The target was a MarR family transcriptional regulator from Streptomyces.

Target sequence: MVTADDRERRAGPPHDPAPDLRSFAVHLRRTNGGVNRLVHAFAGAHGLHATDVRALAAVPDGEEPMTPSRLRAHPGLTSGAVTACPDRLERAGHVRRVRESADRRVVHLYYADGARAPARSQFRPLAEATEAARSRFAPEELSAALRSLTALNEELSRIR

Starting design, a minibinder: DDDDDRFFSLVFLAALSALVAAFDRFDGDDDDDGDDGSFSTFLSVLQQFQDLLDNIFQIFIQRRQQ

All structures and changes in binding reported here were predicted by computation, and none was measured.

Asp4 to Ala, Asp5 to Leu and Ser44 to Thr, applied to the starting binder, yielded a tighter predicted binder. In the binder's first helix, Asp5 had rested against target Leu21 alone, whereas Leu5 also reached Pro19, Asp20 and Phe24. A nonpolar side chain probably suited this largely hydrophobic patch better than a carboxylate. Ala4 and Thr44 only grazed the target, although their contributions could not be separated. All three were carried into the running best.

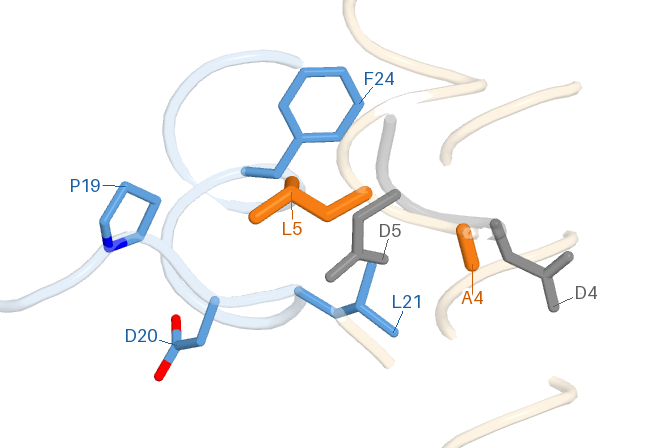
Binder Asp5 to Leu and Asp4 to Ala beside target Pro19, Asp20, Leu21 and Phe24, with old side chains gray, new ones orange and target residues blue. Dashes in these pictures mark polar contacts in a single prediction; the text goes by what most predictions agree on, which may be fewer bonds.

When Leu5 to Val, Asp27 to Ala and Gln50 to Tyr were introduced, the predicted verdict for binding was impairment. The design could not be placed reliably on the target. It had shortened the leucine and given up both the salt bridges from binder Asp27 to target Arg120 and Arg124 and the hydrogen-bonding amide of binder Gln50, which had engaged target Asn36. Any of these changes might have mattered, and none was kept.

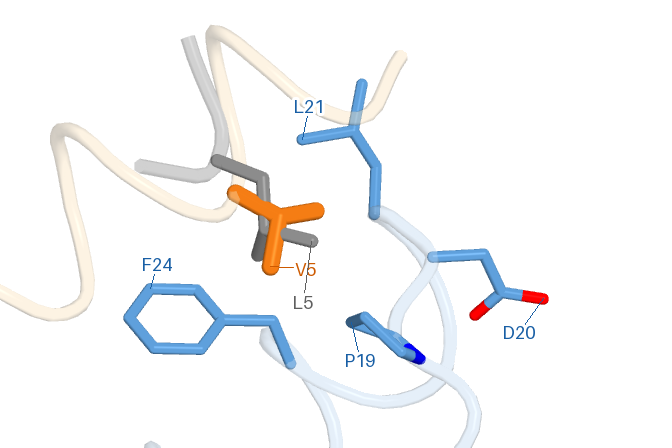
Binder Leu5 to Val near target Pro19, Asp20, Leu21 and Phe24.

Leu5 to Tyr, Asp27 to Ser and Leu43 to Arg in the binder strongly disfavored predicted binding. Again no dependable pose emerged. Leu43, in the binder's second helix, had lain against target Leu56 and Ala57, which offered no compensation for a charge. Serine was probably too short to reach the target arginines, and tyrosine may have fitted poorly where Leu5 had sat. The running best stood.

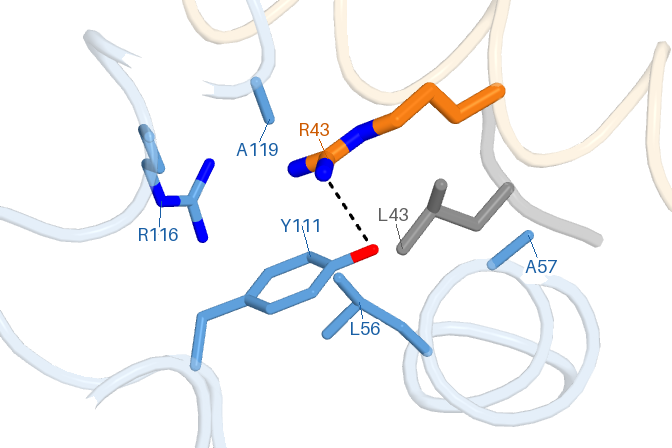
Binder Leu43 to Arg among target Leu56, Ala57, Tyr111, Arg116 and Ala119.

The modeled complex suggested that Asp31 to Ser, Phe49 to Tyr and Asp54 to Ser, versus the running best, left binding about unchanged. Binder loop position 31 made no lasting contact in either form, and Tyr49 met target Val35 as phenylalanine had. Binder Ser54 lost the aspartate's hydrogen bond to target Asn32, so that bond appeared dispensable in this combination. The substitutions were not retained.

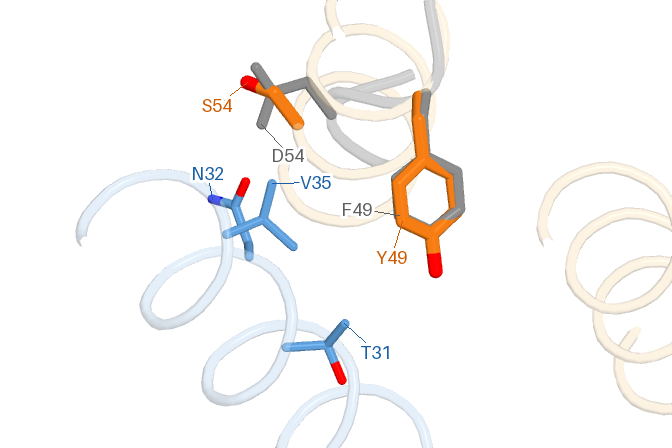
Binder Phe49 to Tyr and Asp54 to Ser near target Thr31, Asn32 and Val35.

With Phe8 to His and Ser40 to Ile introduced, the binder's predicted affinity fell sharply. The bound arrangement became uncertain. Binder Ser40 had hydrogen-bonded to the backbone of target Ala57 while fitting against Pro60 and Tyr111, and isoleucine replaced its hydroxyl with branched bulk. Histidine, meanwhile, put a more polar ring where binder Phe8 had met target Phe24. Either could have been responsible, and both were dropped.

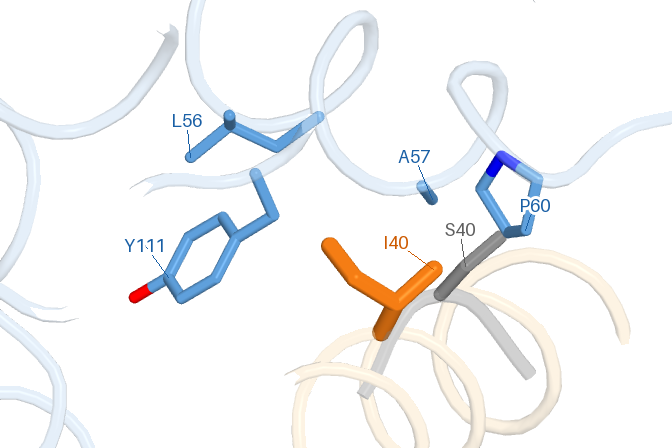
Binder Ser40 to Ile near target Leu56, Ala57, Pro60 and Tyr111.

Asp29 to Val and Arg64 to Leu, applied to the binder, yielded a design expected to bind more tightly. Arg64, near the end of the second helix, had placed its positive charge close to target Arg22. Leu64 removed that likely repulsion and nestled against target Leu21 and Arg22. In the binder's loop, Val29 gained a backbone hydrogen bond to target Arg120, perhaps through a shift in loop shape. The pair entered the running best.

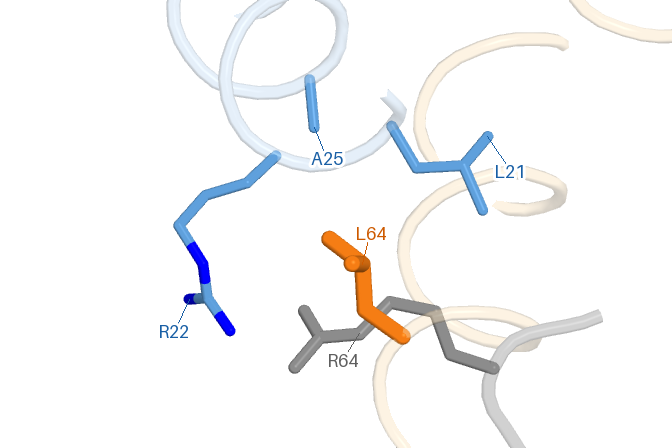
Binder Arg64 to Leu beside target Leu21, Arg22 and Ala25.

When Val29 to Ile and Ile56 to Leu were introduced, the computed verdict was essentially no change. Binder Ile29 kept the backbone hydrogen bond to target Arg120, and binder Leu56 covered target Leu28 as isoleucine had. These conservative exchanges preserved the local chemistry and were not carried forward.

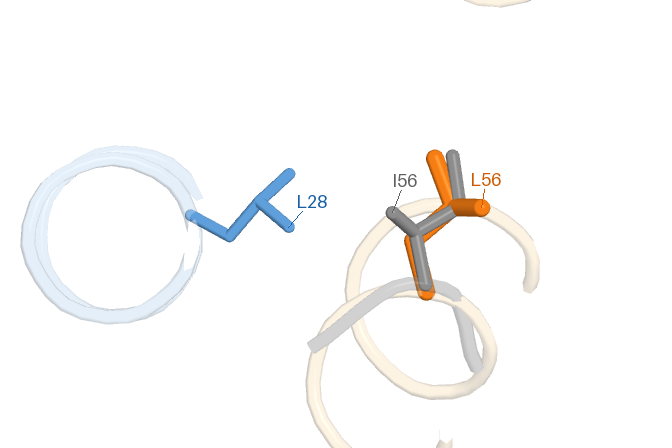
Binder Ile56 to Leu next to target Leu28.

Leu13 to Tyr, Phe26 to Ile and Asp35 to Asn in the binder weighed heavily against predicted binding. No trustworthy complex was obtained. Binder Leu13 had fitted among target Phe137, Glu141 and Leu142, where tyrosine may have been too large. Binder Phe26 had spread across target Arg116, Ala119 and Arg120, a surface that isoleucine would probably cover less well. Loop residue Asp35 had been peripheral. The design was set aside.

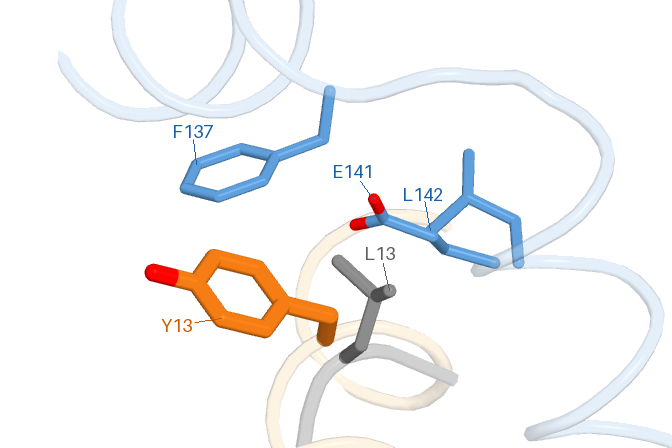
Binder Leu13 to Tyr among target Phe137, Glu141 and Leu142.

Modeling suggested that Leu46 to Asn and Asp51 to Ile, versus the running best, greatly loosened binding. The pose was unresolved, but both substitutions reversed the character of a second-helix contact. Asparagine put a polar amide where binder Leu46 had met target Val39 and Phe123, and isoleucine removed the charge with which binder Asp51 had paired with target Arg54. Neither was kept.

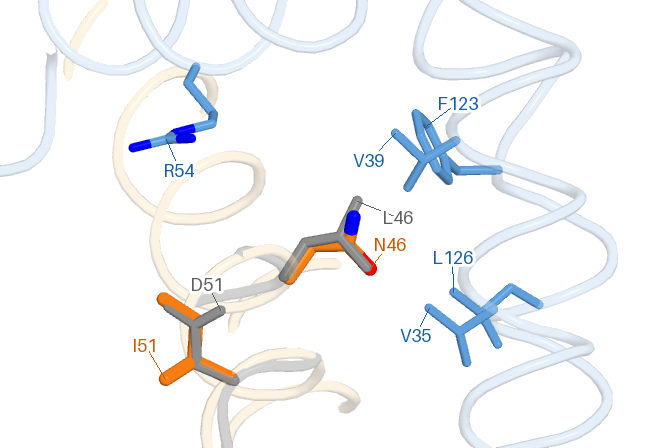
Binder Leu46 to Asn and Asp51 to Ile near target Val35, Val39, Arg54, Phe123 and Leu126.

With Phe26 to Leu and Phe57 to Leu introduced, the binder's computed affinity fell. Binder Leu26 still touched target Arg116 but lost Ala119 and Arg120, including a backbone hydrogen bond to the latter. Binder Leu57 kept its contacts with target Ala25 and Arg29. This pointed tentatively to position 26, where a flat ring could lie along the arginine side chains. Both phenylalanines stayed.

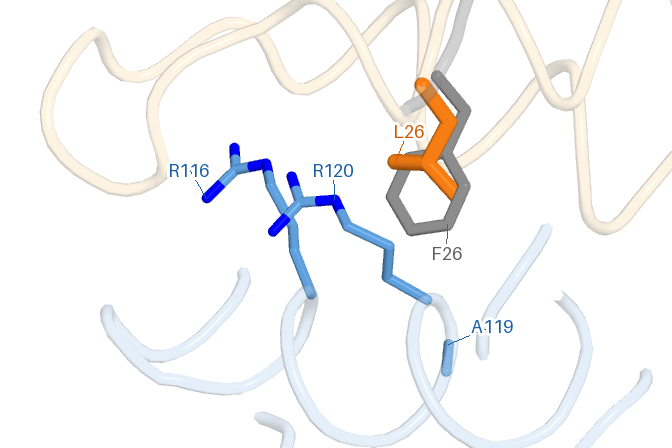
Binder Phe26 to Leu against target Arg116, Ala119 and Arg120.

Phe23 to Leu, Phe42 to Met and Gln47 to Phe, applied to the binder, yielded tighter predicted binding. Binder Phe23 had contacted target Arg120, Phe123, Arg124 and Ala127, whereas Leu23 settled against Leu126, Ala127 and Thr130. Binder Met42 maintained the contact with target Phe123. Binder Phe47 gave up glutamine's hydrogen bond to target Arg54 but still lay against that residue and added Val39 and Val53. Better nonpolar packing plausibly outweighed the lost polar contacts, which included the salt bridge from binder Asp27 to target Arg120. The three were adopted together.

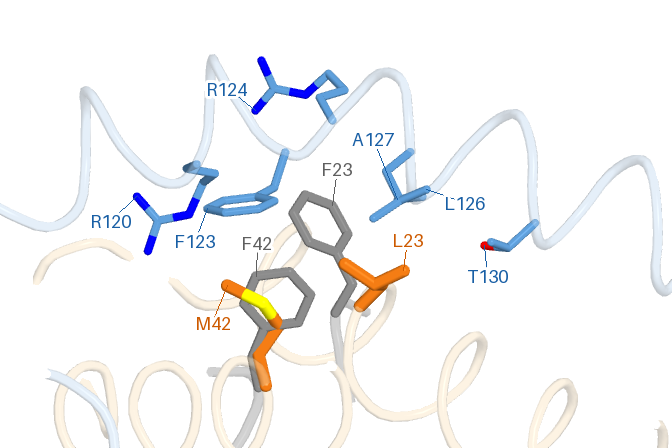
Binder Phe23 to Leu and Phe42 to Met near target Arg120, Phe123, Arg124, Leu126, Ala127 and Thr130.

When Leu16 to Ala, Leu23 to Ile and Leu43 to Val were introduced, the predicted verdict was severe impairment. The model found no convincing pose. Binder Leu16 had contacted target Thr130 and Arg134, Leu23 the neighboring Leu126 and Ala127, and Leu43 target Leu56, Ala57 and Phe123. All the replacements were nonpolar, so shorter reach or branching near the helix backbone was the likelier problem. The leucines were retained.

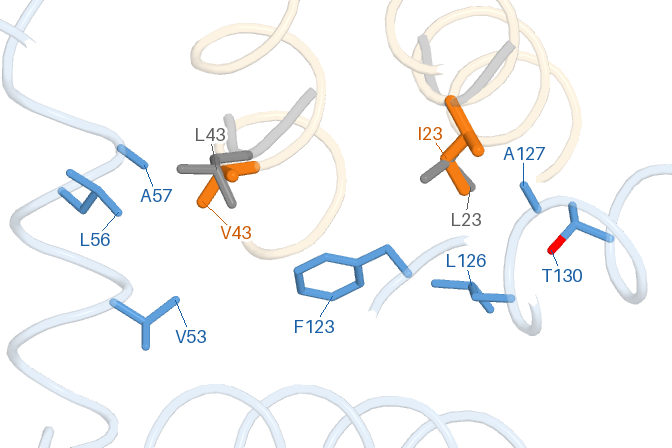
Binder Leu23 to Ile and Leu43 to Val near target Val53, Leu56, Ala57, Phe123, Leu126, Ala127 and Thr130.

Phe47 to Gln, Phe57 to Tyr and Leu64 to Gln in the binder's second helix markedly disfavored modeled binding. Gln47 touched target Arg54 but no longer Val39 or Val53, while Gln64 lost target Leu21 and scarcely reached Arg22. Tyr57 kept the ring's contacts and added a hydrogen bond to target Arg29. Any benefit from that bond was apparently outweighed by the lost packing, and the design was discarded.

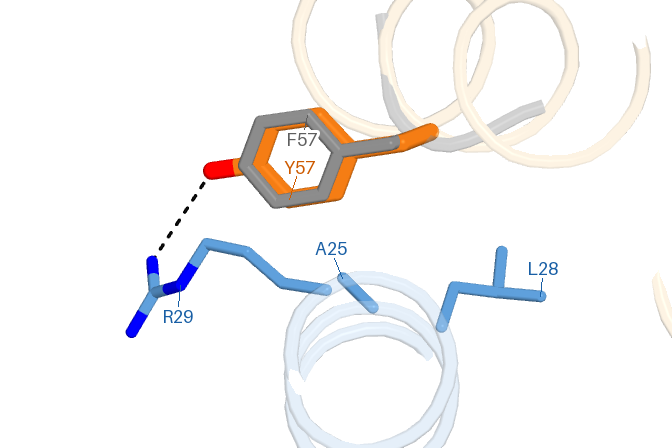
Binder Phe57 to Tyr beside target Ala25, Leu28 and Arg29.

The computation suggested that Leu10 to Phe, Phe39 to Arg and Leu53 to Phe, versus the running best, loosened binding considerably. No reliable placement was found. Binder Phe39 had sat among target Leu56, Tyr111, Arg116 and Ala119, so arginine would bring a charge into a largely nonpolar site beside a like charge. The new rings might also have crowded target Ala144, Ala145 and Ser148 at binder position 10, or target Thr31 and Asn32 at position 53. None was adopted.

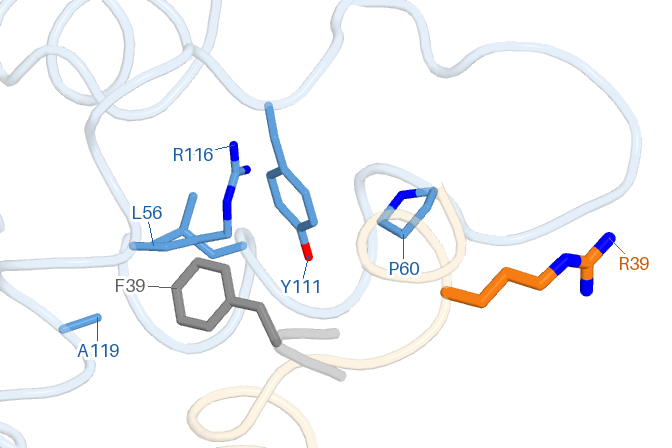
Binder Phe39 to Arg, overlaid on the earlier design's pose, with target Leu56, Pro60, Tyr111, Arg116 and Ala119.

With Phe26 to Met, Phe47 to Tyr and Leu53 to Glu introduced, the binder's expected affinity dropped steeply. The pose was again uncertain. Methionine removed the ring beside target Arg116 and Arg120, tyrosine added a hydroxyl near target Val39 and Val53, and glutamate put a charge where leucine had rested on target Thr31 and Asn32. Their separate costs were unknown, and the running best remained.

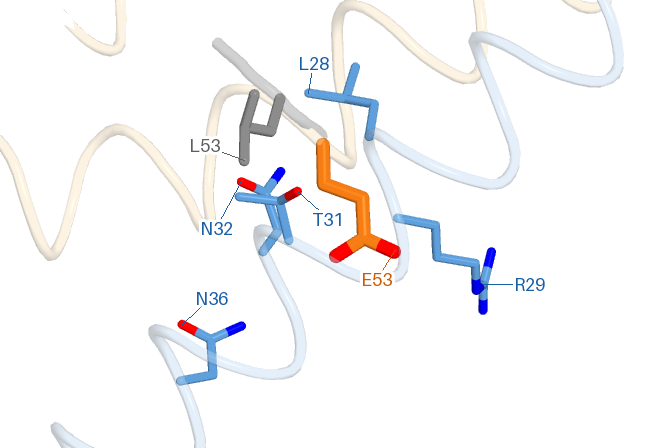
Binder Leu53 to Glu near target Leu28, Arg29, Thr31, Asn32 and Asn36.

Leu13 to Tyr, Leu19 to Tyr and Phe26 to Leu, applied to the binder's first helix, yielded a much looser predicted binder. It could not be positioned with confidence. Leu19 had only brushed target Thr130, but the other substitutions disturbed established contacts. Tyr13 and Leu26 had each appeared in an earlier design that lost ground, consistent with preferences for leucine near target Phe137 and a ring near target Arg120. All three were rejected.

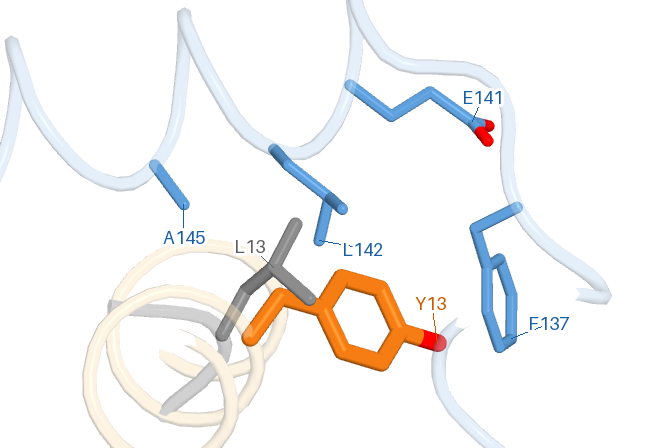
Binder Leu13 to Tyr with target Phe137, Glu141, Leu142 and Ala145.

When Leu13 to Arg, Phe57 to Tyr and Leu64 to Ala were introduced, the modeled verdict was pronounced impairment. Binder Arg13 formed a salt bridge with target Glu141 but lost leucine's packing against Phe137, Leu142 and Ala145. Binder Tyr57 again hydrogen-bonded to target Arg29, while Ala64 lost target Leu21 and only skimmed Arg22. The new polar bonds seemed a poor exchange for hydrophobic contact, and the design went no further.

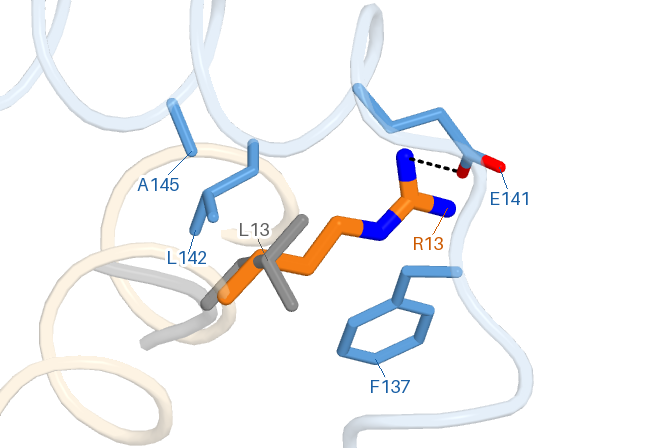
Binder Leu13 to Arg near target Phe137, Glu141, Leu142 and Ala145.

Phe8 to Tyr and Asp27 to Gln in the binder's first helix favored predicted binding. Position 8 by now only grazed target Phe24 with either ring. Asp27 had held a salt bridge to target Arg124, whereas the longer Gln27 hydrogen-bonded to Arg124 and to the backbone of Arg120, and lay against both residues and Ala127. Glutamine was the likelier contributor, though it was not tested alone. Together with the earlier alanine and serine designs, this suggested that reach and hydrogen bonding mattered more here than charge. Both substitutions joined the running best.

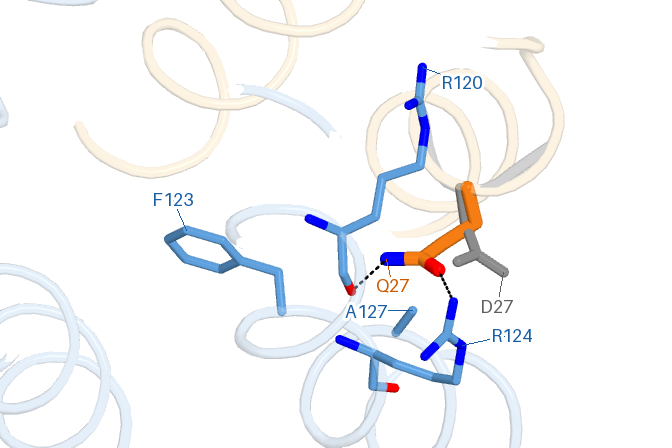
Binder Asp27 to Gln beside target Arg120, Phe123, Arg124 and Ala127.

The modeled complex suggested that Asp24 to Arg and Asp35 to Ser, versus the running best, made little difference to binding. Binder Arg24 gained a salt bridge to target Glu131 where aspartate had made no stable contact, and Ser35 lost a faint touch on target Tyr111. The contacts did not explain why the new bridge brought no net gain. Neither substitution was kept.

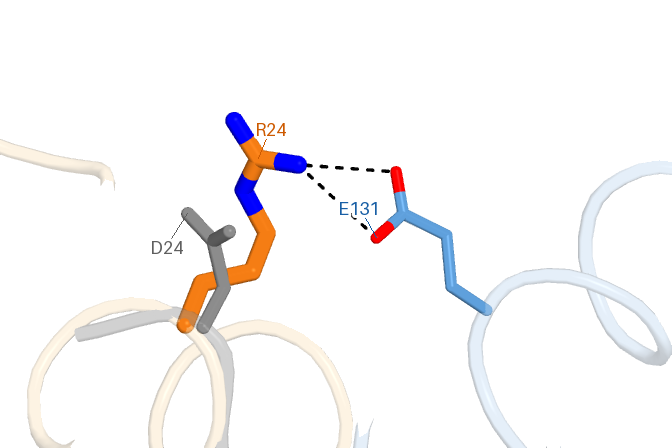
Binder Asp24 to Arg next to target Glu131.

The best design overall was therefore the one completed by Phe8 to Tyr and Asp27 to Gln. It also carried Ala4, Leu5, Leu23, Val29, Met42, Thr44, Phe47 and Leu64. Its interface was modeled with confidence, and it was predicted to bind far better than the starting design.

Final design: DDDALRFYSLVFLAALSALVAALDRFQGVDDDDGDDGSFSTMLTVLFQFQDLLDNIFQIFIQRLQQ

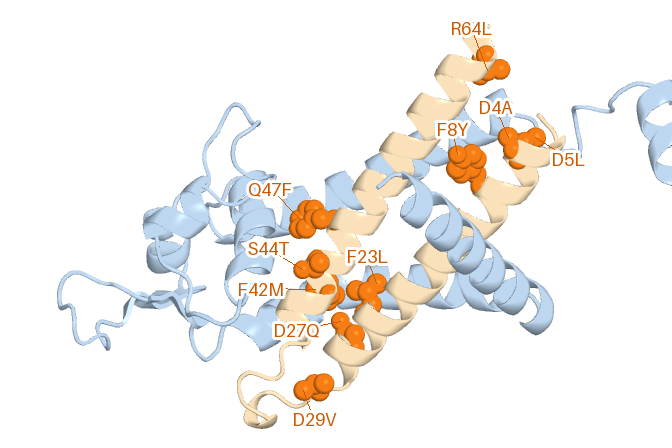
The whole final complex, with the target pale blue, the binder pale orange and side chains that differ from the start shown as orange spheres.

The predictions favored a broad, mostly hydrophobic interface across both binder helices, although the substitutions came in groups and each single-position preference remained an inference. Leucine suited binder positions 5 and 64 around target Leu21, positions 10 and 13 along the target's Phe137 to Ser148 stretch, and positions 16 and 23 near target Thr130. It also suited positions 43 and 46 beside target Phe123, where Met42 was accommodated, and position 53 against target Leu28, Thr31 and Asn32. Phenylalanine was favored at binder positions 26 and 39, near target Arg116 and Ala119, and at 47, against target Val39, Val53 and Arg54.

The favored designs kept polar binder residues where they had well-placed partners: Gln27 with target Arg120 and Arg124, Gln50 with target Asn32 and Asn36, and Asp51 with target Arg54. They also kept a small serine at 40, beside target Pro60 and Tyr111. The predictions argued against positive charge next to target Arg22 or Arg116, against shrinking or enlarging well-fitted leucines, and against trading nonpolar packing for an extra salt bridge or hydrogen bond.